A minibinder against a bacterial alkylphosphonate utilization protein

The binder covered a patch of the bacterial alkylphosphonate utilization protein where short strands met their neighbouring loops, a surface of mixed charged and nonpolar side chains. All structures and outcomes described here were predicted by computer rather than measured, and real binding may differ.

The target sequence: MTEITRDSNGTQLNDGDSVTLIKDLKVKGTSVTLKRGTMCKNIRLTEDTDLIECNVEKVKGLVLRTEFLKKA

The starting minibinder, 84 residues long: GNFGAFPYSPAGFSKEYFVPYLEEVLREAERNGYISYDYFMYARESAEIFLRLSDSEEKKRRARRLMRRIERIFKRNPAYRLNQ

The two are predicted to dock like this:
């Protein structure tokens, strides 16, 4: 059964939530670095509670680990 | 944290750019003649995630093939002996 997806502080995340990055993240395969504090809107949970998907400006299909996120 | 066992967590890849990412990893490993433990592990862990989440069988097949080539370079390179 699916466990609860939580941000880096243990706060529950749901589809459609917004999150911010707690550190800079280089997006591999691109020249893009997402800065700490970047807002990722309308997230989508995955079957892995450590991972969410979202789109940000310039990068689609982004996969992020929840330990680097904070619910906005 | 690194509580528990895994020395670092893969983050920040795009399903759209994942195959180009692995192509870049391979090119750099071939040019340098080696790939570091951390760089290899990040690529490997990210590939496992990509294979679970991607809808594209073509991209998954390409990712597997690229990872096999990258792993071959990793296994023959003495630099990975530093991962204790």
């Amino acid at each position: 059964m699916t466990e609860i997806t939580r941000d880096s502080n243990g706060t529950q995340l749901n589809d459609g939530d917004s999150v911010t990055l707690i550190k800079d993240l280089k997006v591999k395969g691109t020249s893009v670095t997402l800065k700490r504090g970047t807002m990722c809107k309308n997230i989508r949970l995955t079957e892995d509670t450590d991972l969410i998907e979202c789109n940000v400006e310039k990068v689609k299909g982004l996969v992020l680990r929840t330990e680097f996120l904070k619910k906005a | 944290g690194n509580f528990g066992a895994f020395p670092y967590s893969p983050a920040g890849f795009s399903k759209e750019y994942f195959v180009p990412y692995l192509e870049e990893v391979l090119r750099e490993a071939e040019r340098n003649g080696y790939i570091s433990y951390d760089y290899f592990m990040y690529a490997r862990e990210s590939a496992e995630i990509f294979l679970r989440l991607s809808d594209s069988e073509e991209k998954k097949r390409r990712a597997r093939r690229l990872m096999r080539r990258i792993e071959r370079i990793f296994k023959r390179n003495p630099a990975y002996r530093l991962n204790q």

In the starting model, a binder loop lay along the target, with Gly12, Phe13 and Lys15 making backbone hydrogen bonds to target Lys28, Val63 and Gly61, respectively. The binder's first helix contributed Tyr21, and its second contributed Tyr42, Ile49 and Leu53. Each variant was made by mutating the working design, meaning the best binder so far, and was compared with it.

Phe40Tyr was expected to leave the strength of the complex about unchanged. This position in the binder's second helix had no lasting contact with the target as either residue, so the added hydroxyl apparently had no partner across the interface. Phe40 was kept.

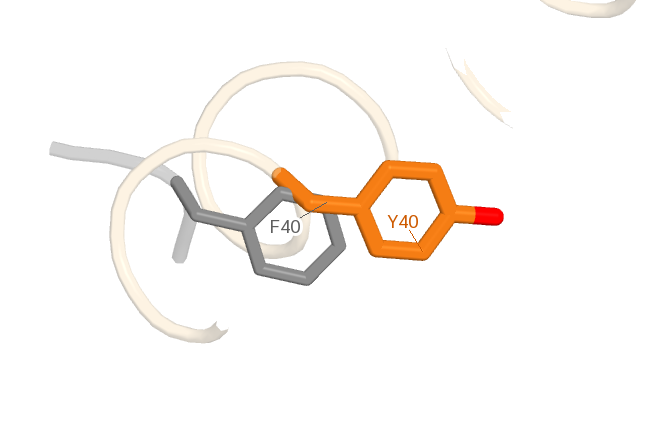
Phe40Tyr is shown with the old side chain in gray and the new in orange; target residues, blue in close-ups, are too distant to appear here. Only one of the repeated predictions is pictured each time, with dashes for its possible hydrogen bonds; the text goes by what most predictions agree on, which may be fewer bonds.

Under Ser14Arg, the interface was predicted to become far weaker. Ser14, in the binder loop, had made a hydrogen bond to the backbone of target Lys60. With arginine, the binder could not be placed reliably. A long, positive side chain probably fitted poorly so close to the target's backbone and lysines, and serine stayed.

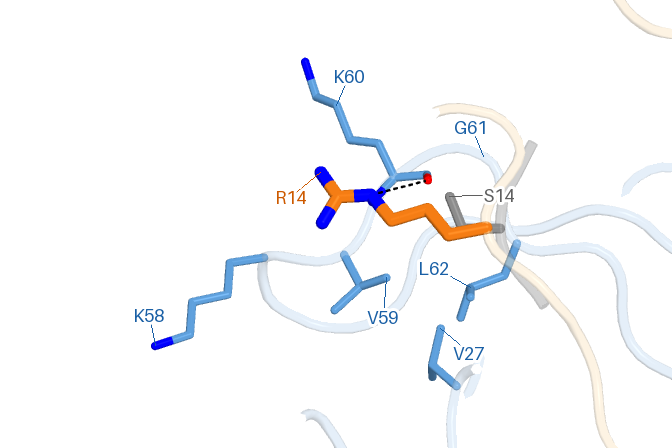
Ser14Arg is shown with target Val27 and the stretch from Lys58 to Leu62.

For the Ser14Tyr variant, expected binding was far weaker than the working design's, and again no dependable bound arrangement emerged. Tyrosine has a hydroxyl, as serine does, but carries it beyond a bulky ring, presumably too far out to make the same bond to target Lys60. Since tyrosine is neutral, size seemed a better shared explanation than charge.

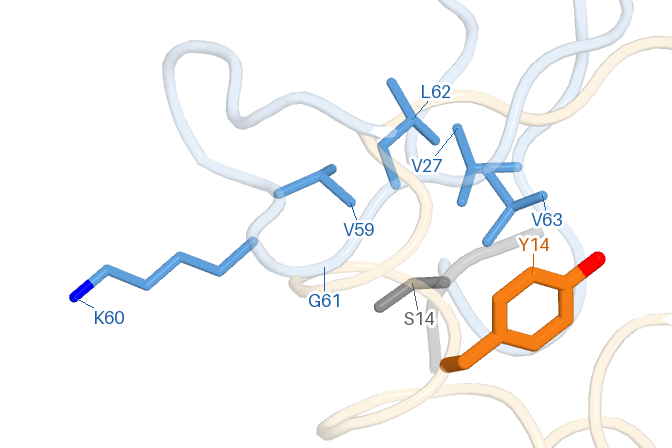
Ser14Tyr is laid onto the earlier design's pose, beside target Val27 and Val59 through Val63.

Gly12Phe was expected to make little difference to the strength of the complex. The binder loop gave up glycine's backbone hydrogen bond with target Lys28, while the new ring rested against target Leu25, Lys26 and Leu64. The added nonpolar contact may have roughly repaid the lost bond. The working design retained glycine.

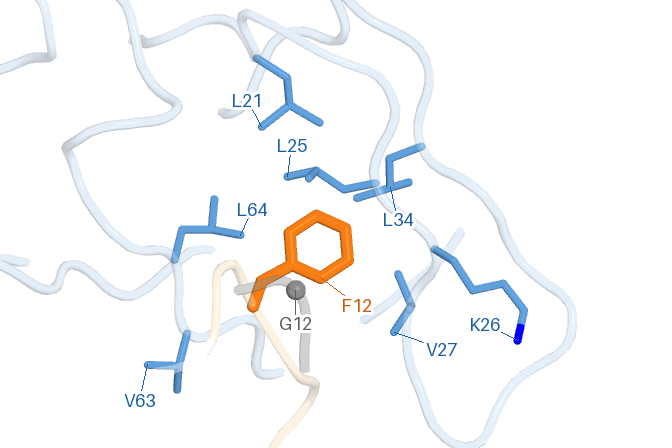
Gly12Phe is shown among target residues including Leu25, Lys26, Val27 and Leu64.

With Ala11Ser and Tyr42Glu together, the modelled interface became stronger. In the binder loop, Ser11 lay against target Phe68 as alanine had. In the second helix, Glu42 preserved tyrosine's contact with target Lys28 and added a salt bridge to it, and binder Phe13 also came to touch that lysine. The charge pairing was a plausible source of the gain, although neither mutation was tested alone. Both entered the working design.

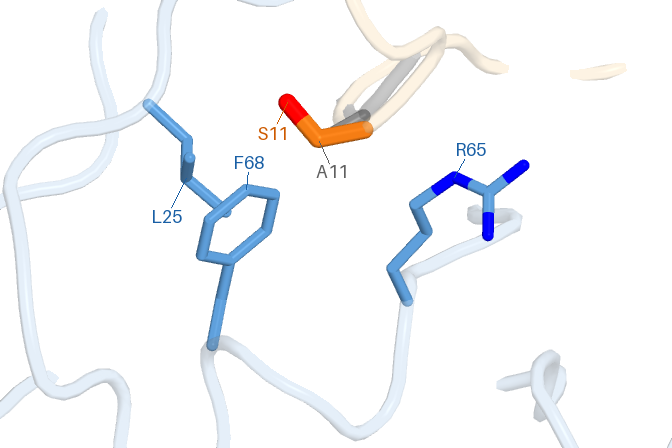
Ala11Ser is shown with target Leu25, Arg65 and Phe68.

For the variant combining Glu16Arg and Tyr21Phe, predicted binding was weaker than the working design's. Binder loop position 16 only grazed target Lys60 before and after. In the first helix, Phe21 kept tyrosine's contact with target Lys28 and also met Gly29. Reversing a negative charge near a lysine may have hurt, as may removing the hydroxyl, but the contacts showed no clear cause. Neither mutation was kept.

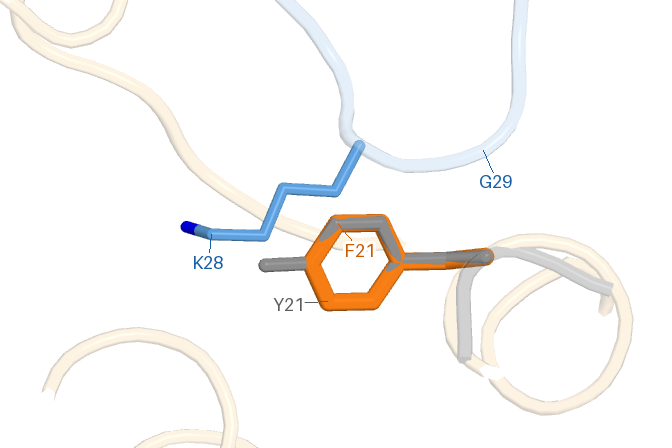
Tyr21Phe is shown beside target Lys28 and Gly29.

Ile49Trp was expected to weaken the complex greatly. Both side chains reached from the binder's second helix to target Leu51, and the variant even gained a salt bridge between binder Glu45 and target Arg65. The contacts therefore did not explain the loss, though the much larger indole may have been hard to accommodate. Ile49 remained.

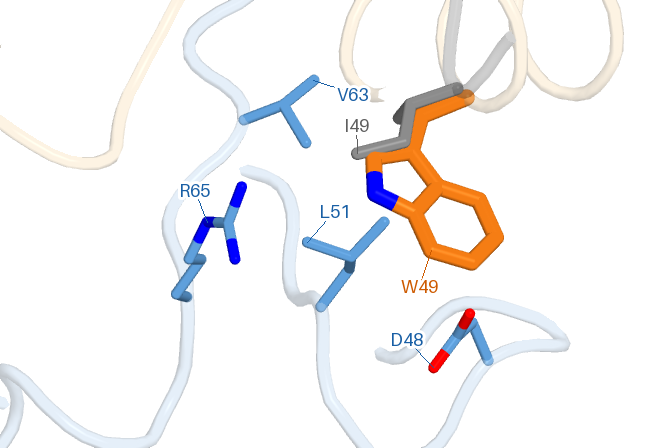
Ile49Trp is shown with target Asp48, Leu51, Val63 and Arg65.

Under Gly1Gln and Ser14His, the interface was predicted to become much weaker, and the pair was discarded. Binder Gly1 had made no persistent target contact, whereas Ser14 had bonded to the backbone of target Lys60. The variant's position on the target was too uncertain to read new contacts. Histidine was the likelier cause, given how other large replacements for this serine had fared alone.

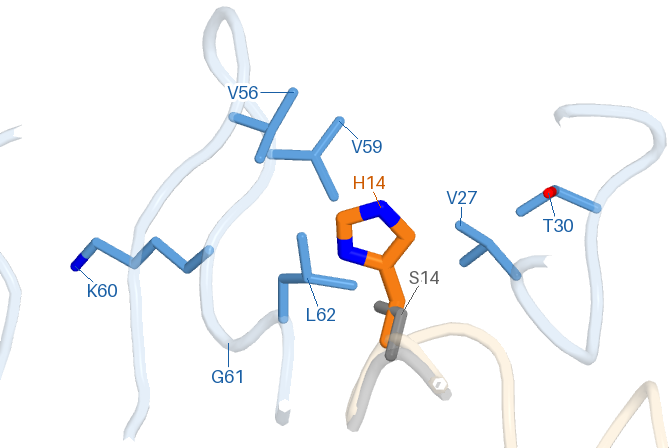
Ser14His is shown with target residues including Val27, Thr30 and Val59 through Leu62.

For Ser9Glu with Leu53Phe, expected binding fell far below the working design's. Binder loop position 9 had no steady partner in either model. In the second helix, Leu53 had touched target Thr46 and Val63; phenylalanine kept Thr46 but exchanged Val63 for Glu47 and Leu51. Binder Pro10 also met target Phe68. The ring may have fitted poorly in leucine's place, though its effect was not isolated. Both mutations were dropped.

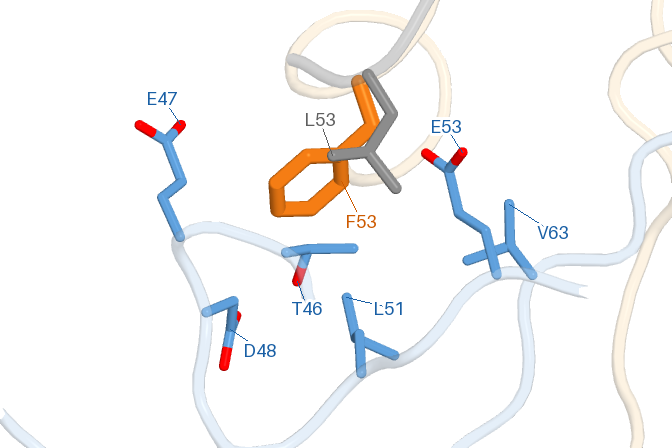
Leu53Phe is shown with target residues including Thr46, Glu47, Leu51 and Val63.

Glu16Leu and Leu53Ile together were expected to weaken the complex severely, and were not kept. Binder Leu16 made fuller contact with target Lys60 than glutamate had, and binder Lys15 settled against target Glu53. Ile53, however, held on to target Val63 while losing Thr46. Isoleucine branches closer to the backbone than leucine, so altered shape may have mattered, as may the loss of negative charge near Lys60.

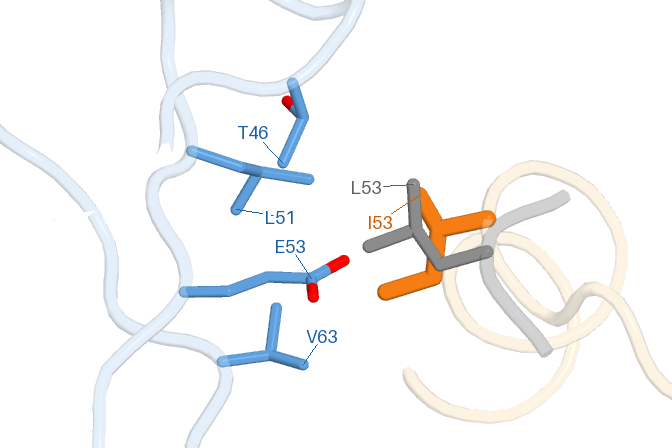
Leu53Ile is shown with target Thr46, Leu51, Glu53 and Val63.

Under Phe13Gln and Tyr17Trp, both in the binder loop, the computed interface became weaker. Gln13 preserved the backbone hydrogen bond with target Val63 but lost phenylalanine's packing against Val63 and Lys28. Trp17 touched target Thr30 as tyrosine had. New contacts, from binder Pro10 to target Lys23 and Phe68 and from binder Lys15 to target Gly61, evidently did not compensate. Loss of the ring at position 13 was a reasonable suspect, and the pair was set aside.

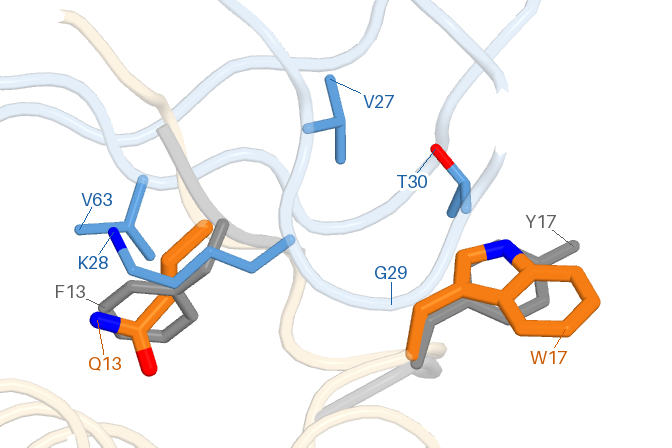
Phe13Gln and Tyr17Trp are shown with target Val27 through Thr30 and Val63.

For the variant carrying Gly12Val and Asn32Arg, predicted binding was stronger than the working design's. In the binder loop, Val12 rested on target Leu25, while glycine's backbone bond to Lys28 was not seen in this model. Position 32, in the first helix, made no consistent target contact either way. A compact nonpolar group may have suited position 12 better than phenylalanine had, although an indirect contribution from Arg32 remained possible. Both mutations were carried forward.

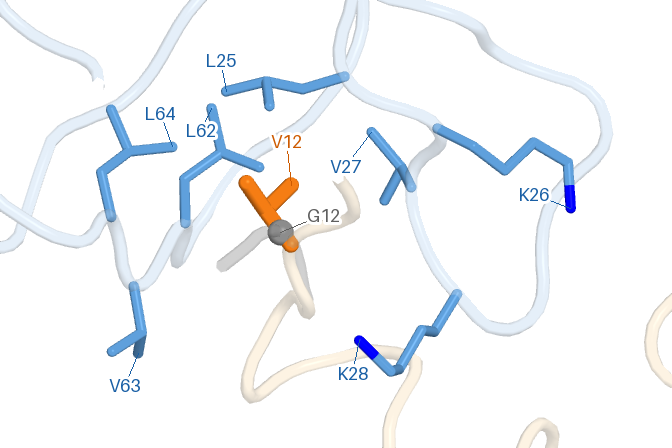
Gly12Val is shown with target Leu25 through Lys28 and Leu62 through Leu64.

Pro10Leu with Val12Asp was expected to weaken the complex greatly. Binder Leu10 reached target Phe68, where proline had lacked a regular partner. Asp12 made the backbone bond with target Lys28 and touched Leu64, but lost Leu25. Placing a carboxylate among leucines was probably costly, and removing proline may also have loosened the loop. Pro10 and Val12 stayed.

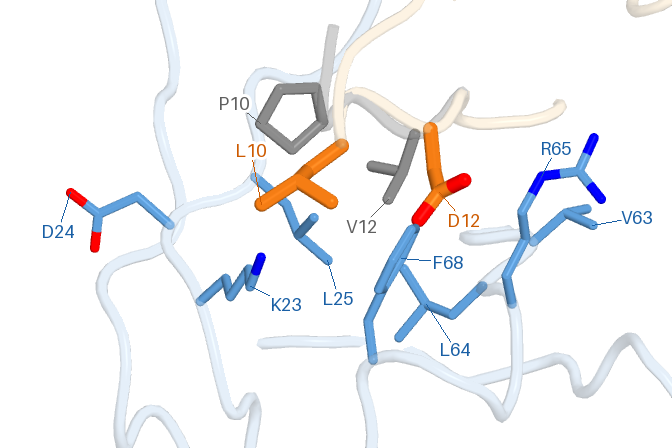
Val12Asp and Pro10Leu are shown with target residues including Leu25, Leu64 and Phe68.

Under Phe13Trp and Tyr21Arg, the interface was predicted to become far weaker. Binder Trp13 kept the backbone bond and packing with target Val63 but lost Lys28. Arg21 lay against target Lys28 and Gly29, bringing like charges together. Binder Ser14 also lost its hydrogen bond to target Lys60 and touched Leu62 instead. Repulsion and a disturbed loop could each have contributed, and neither mutation was adopted.

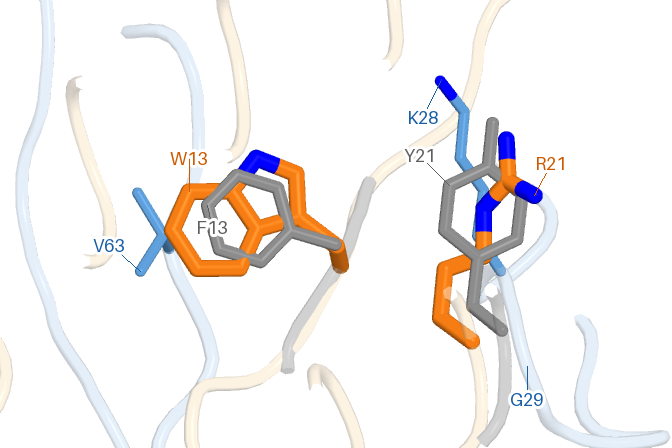
Phe13Trp and Tyr21Arg are shown with target Lys28, Gly29 and Val63.

For the Ser46Asp variant, expected binding was stronger than the working design's. Serine, in the binder's second helix, had only brushed target Lys28, whereas aspartate formed a salt bridge with it. Binder Val12 also gained contact with target Leu62. Sitting a helical turn from Glu42, Asp46 presumably helped by extending an acidic face toward the lysine. This mutation was tested alone, so the gain belonged to it, and it joined the working design.

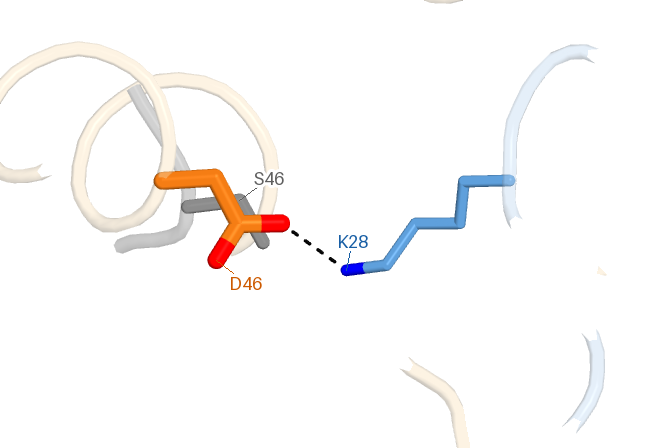
Ser46Asp is shown beside target Lys28.

Asp46Gly was expected to weaken the complex sharply. The salt bridge to target Lys28 disappeared, and glycine offered no stable contact in its place. This supported the value of the acid, although glycine's flexibility may also have destabilized the binder's helix. Asp46 was retained.

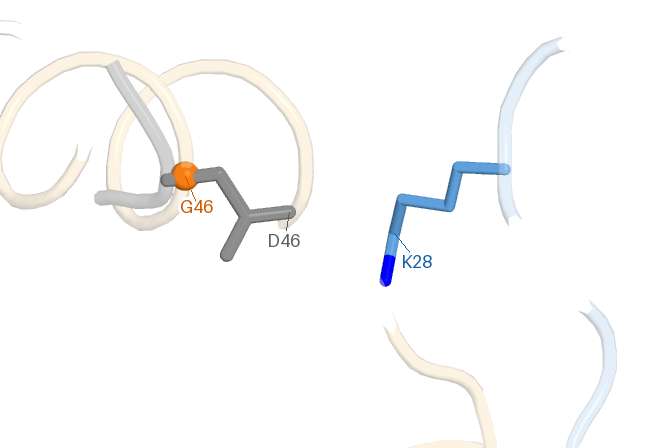
Asp46Gly is shown beside target Lys28.

The best design overall thus carried Ala11Ser, Gly12Val, Asn32Arg, Tyr42Glu and Ser46Asp. Its predicted binding was far better than the starting design's, and its interface was modelled with confidence.

The final sequence: GNFGAFPYSPSVFSKEYFVPYLEEVLREAERRGYISYDYFMEAREDAEIFLRLSDSEEKKRRARRLMRRIERIFKRNPAYRLNQ

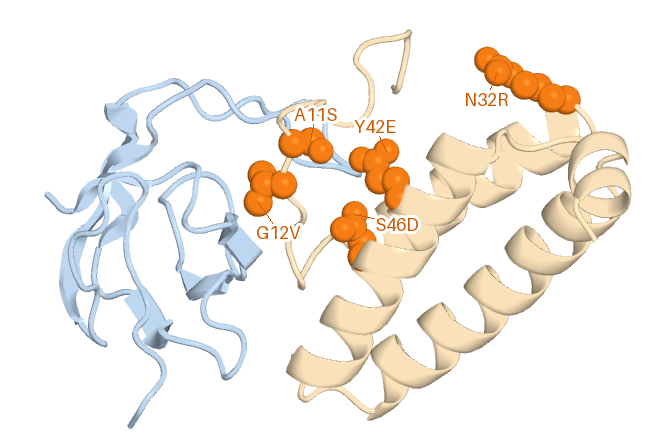
The whole final complex is shown with the target in pale blue, the binder in pale orange and the side chains changed from the start as orange spheres.

Taken together, the predictions favored a binder loop held to the target by backbone hydrogen bonds and closely fitted side chains. In the final model, binder Val12 lay among target Leu25, Val27, Leu62 and Leu64, with backbone bonds to Lys26 and Lys28, suggesting a site for a compact nonpolar residue. Next to it, the favored loop had aromatic Phe13 on target Val63, small polar Ser14 bonded to the target Lys60 backbone, and Lys15, never varied, paired with target Glu53.

On the binder's helices, the predictions favored acids at positions 42 and 46 facing target Lys28, with Tyr21 alongside. They also favored aliphatic side chains, with Ile49 on target Leu51 and Leu53 on target Thr46 and Val63. The clearest things to avoid were large residues at binder position 14, tryptophan at 49 and glycine at 46. Less certainly, because the mutations came in pairs, the predictions argued against an acid at 12, a positive charge at 21, and replacing Phe13, Glu16 or Leu53.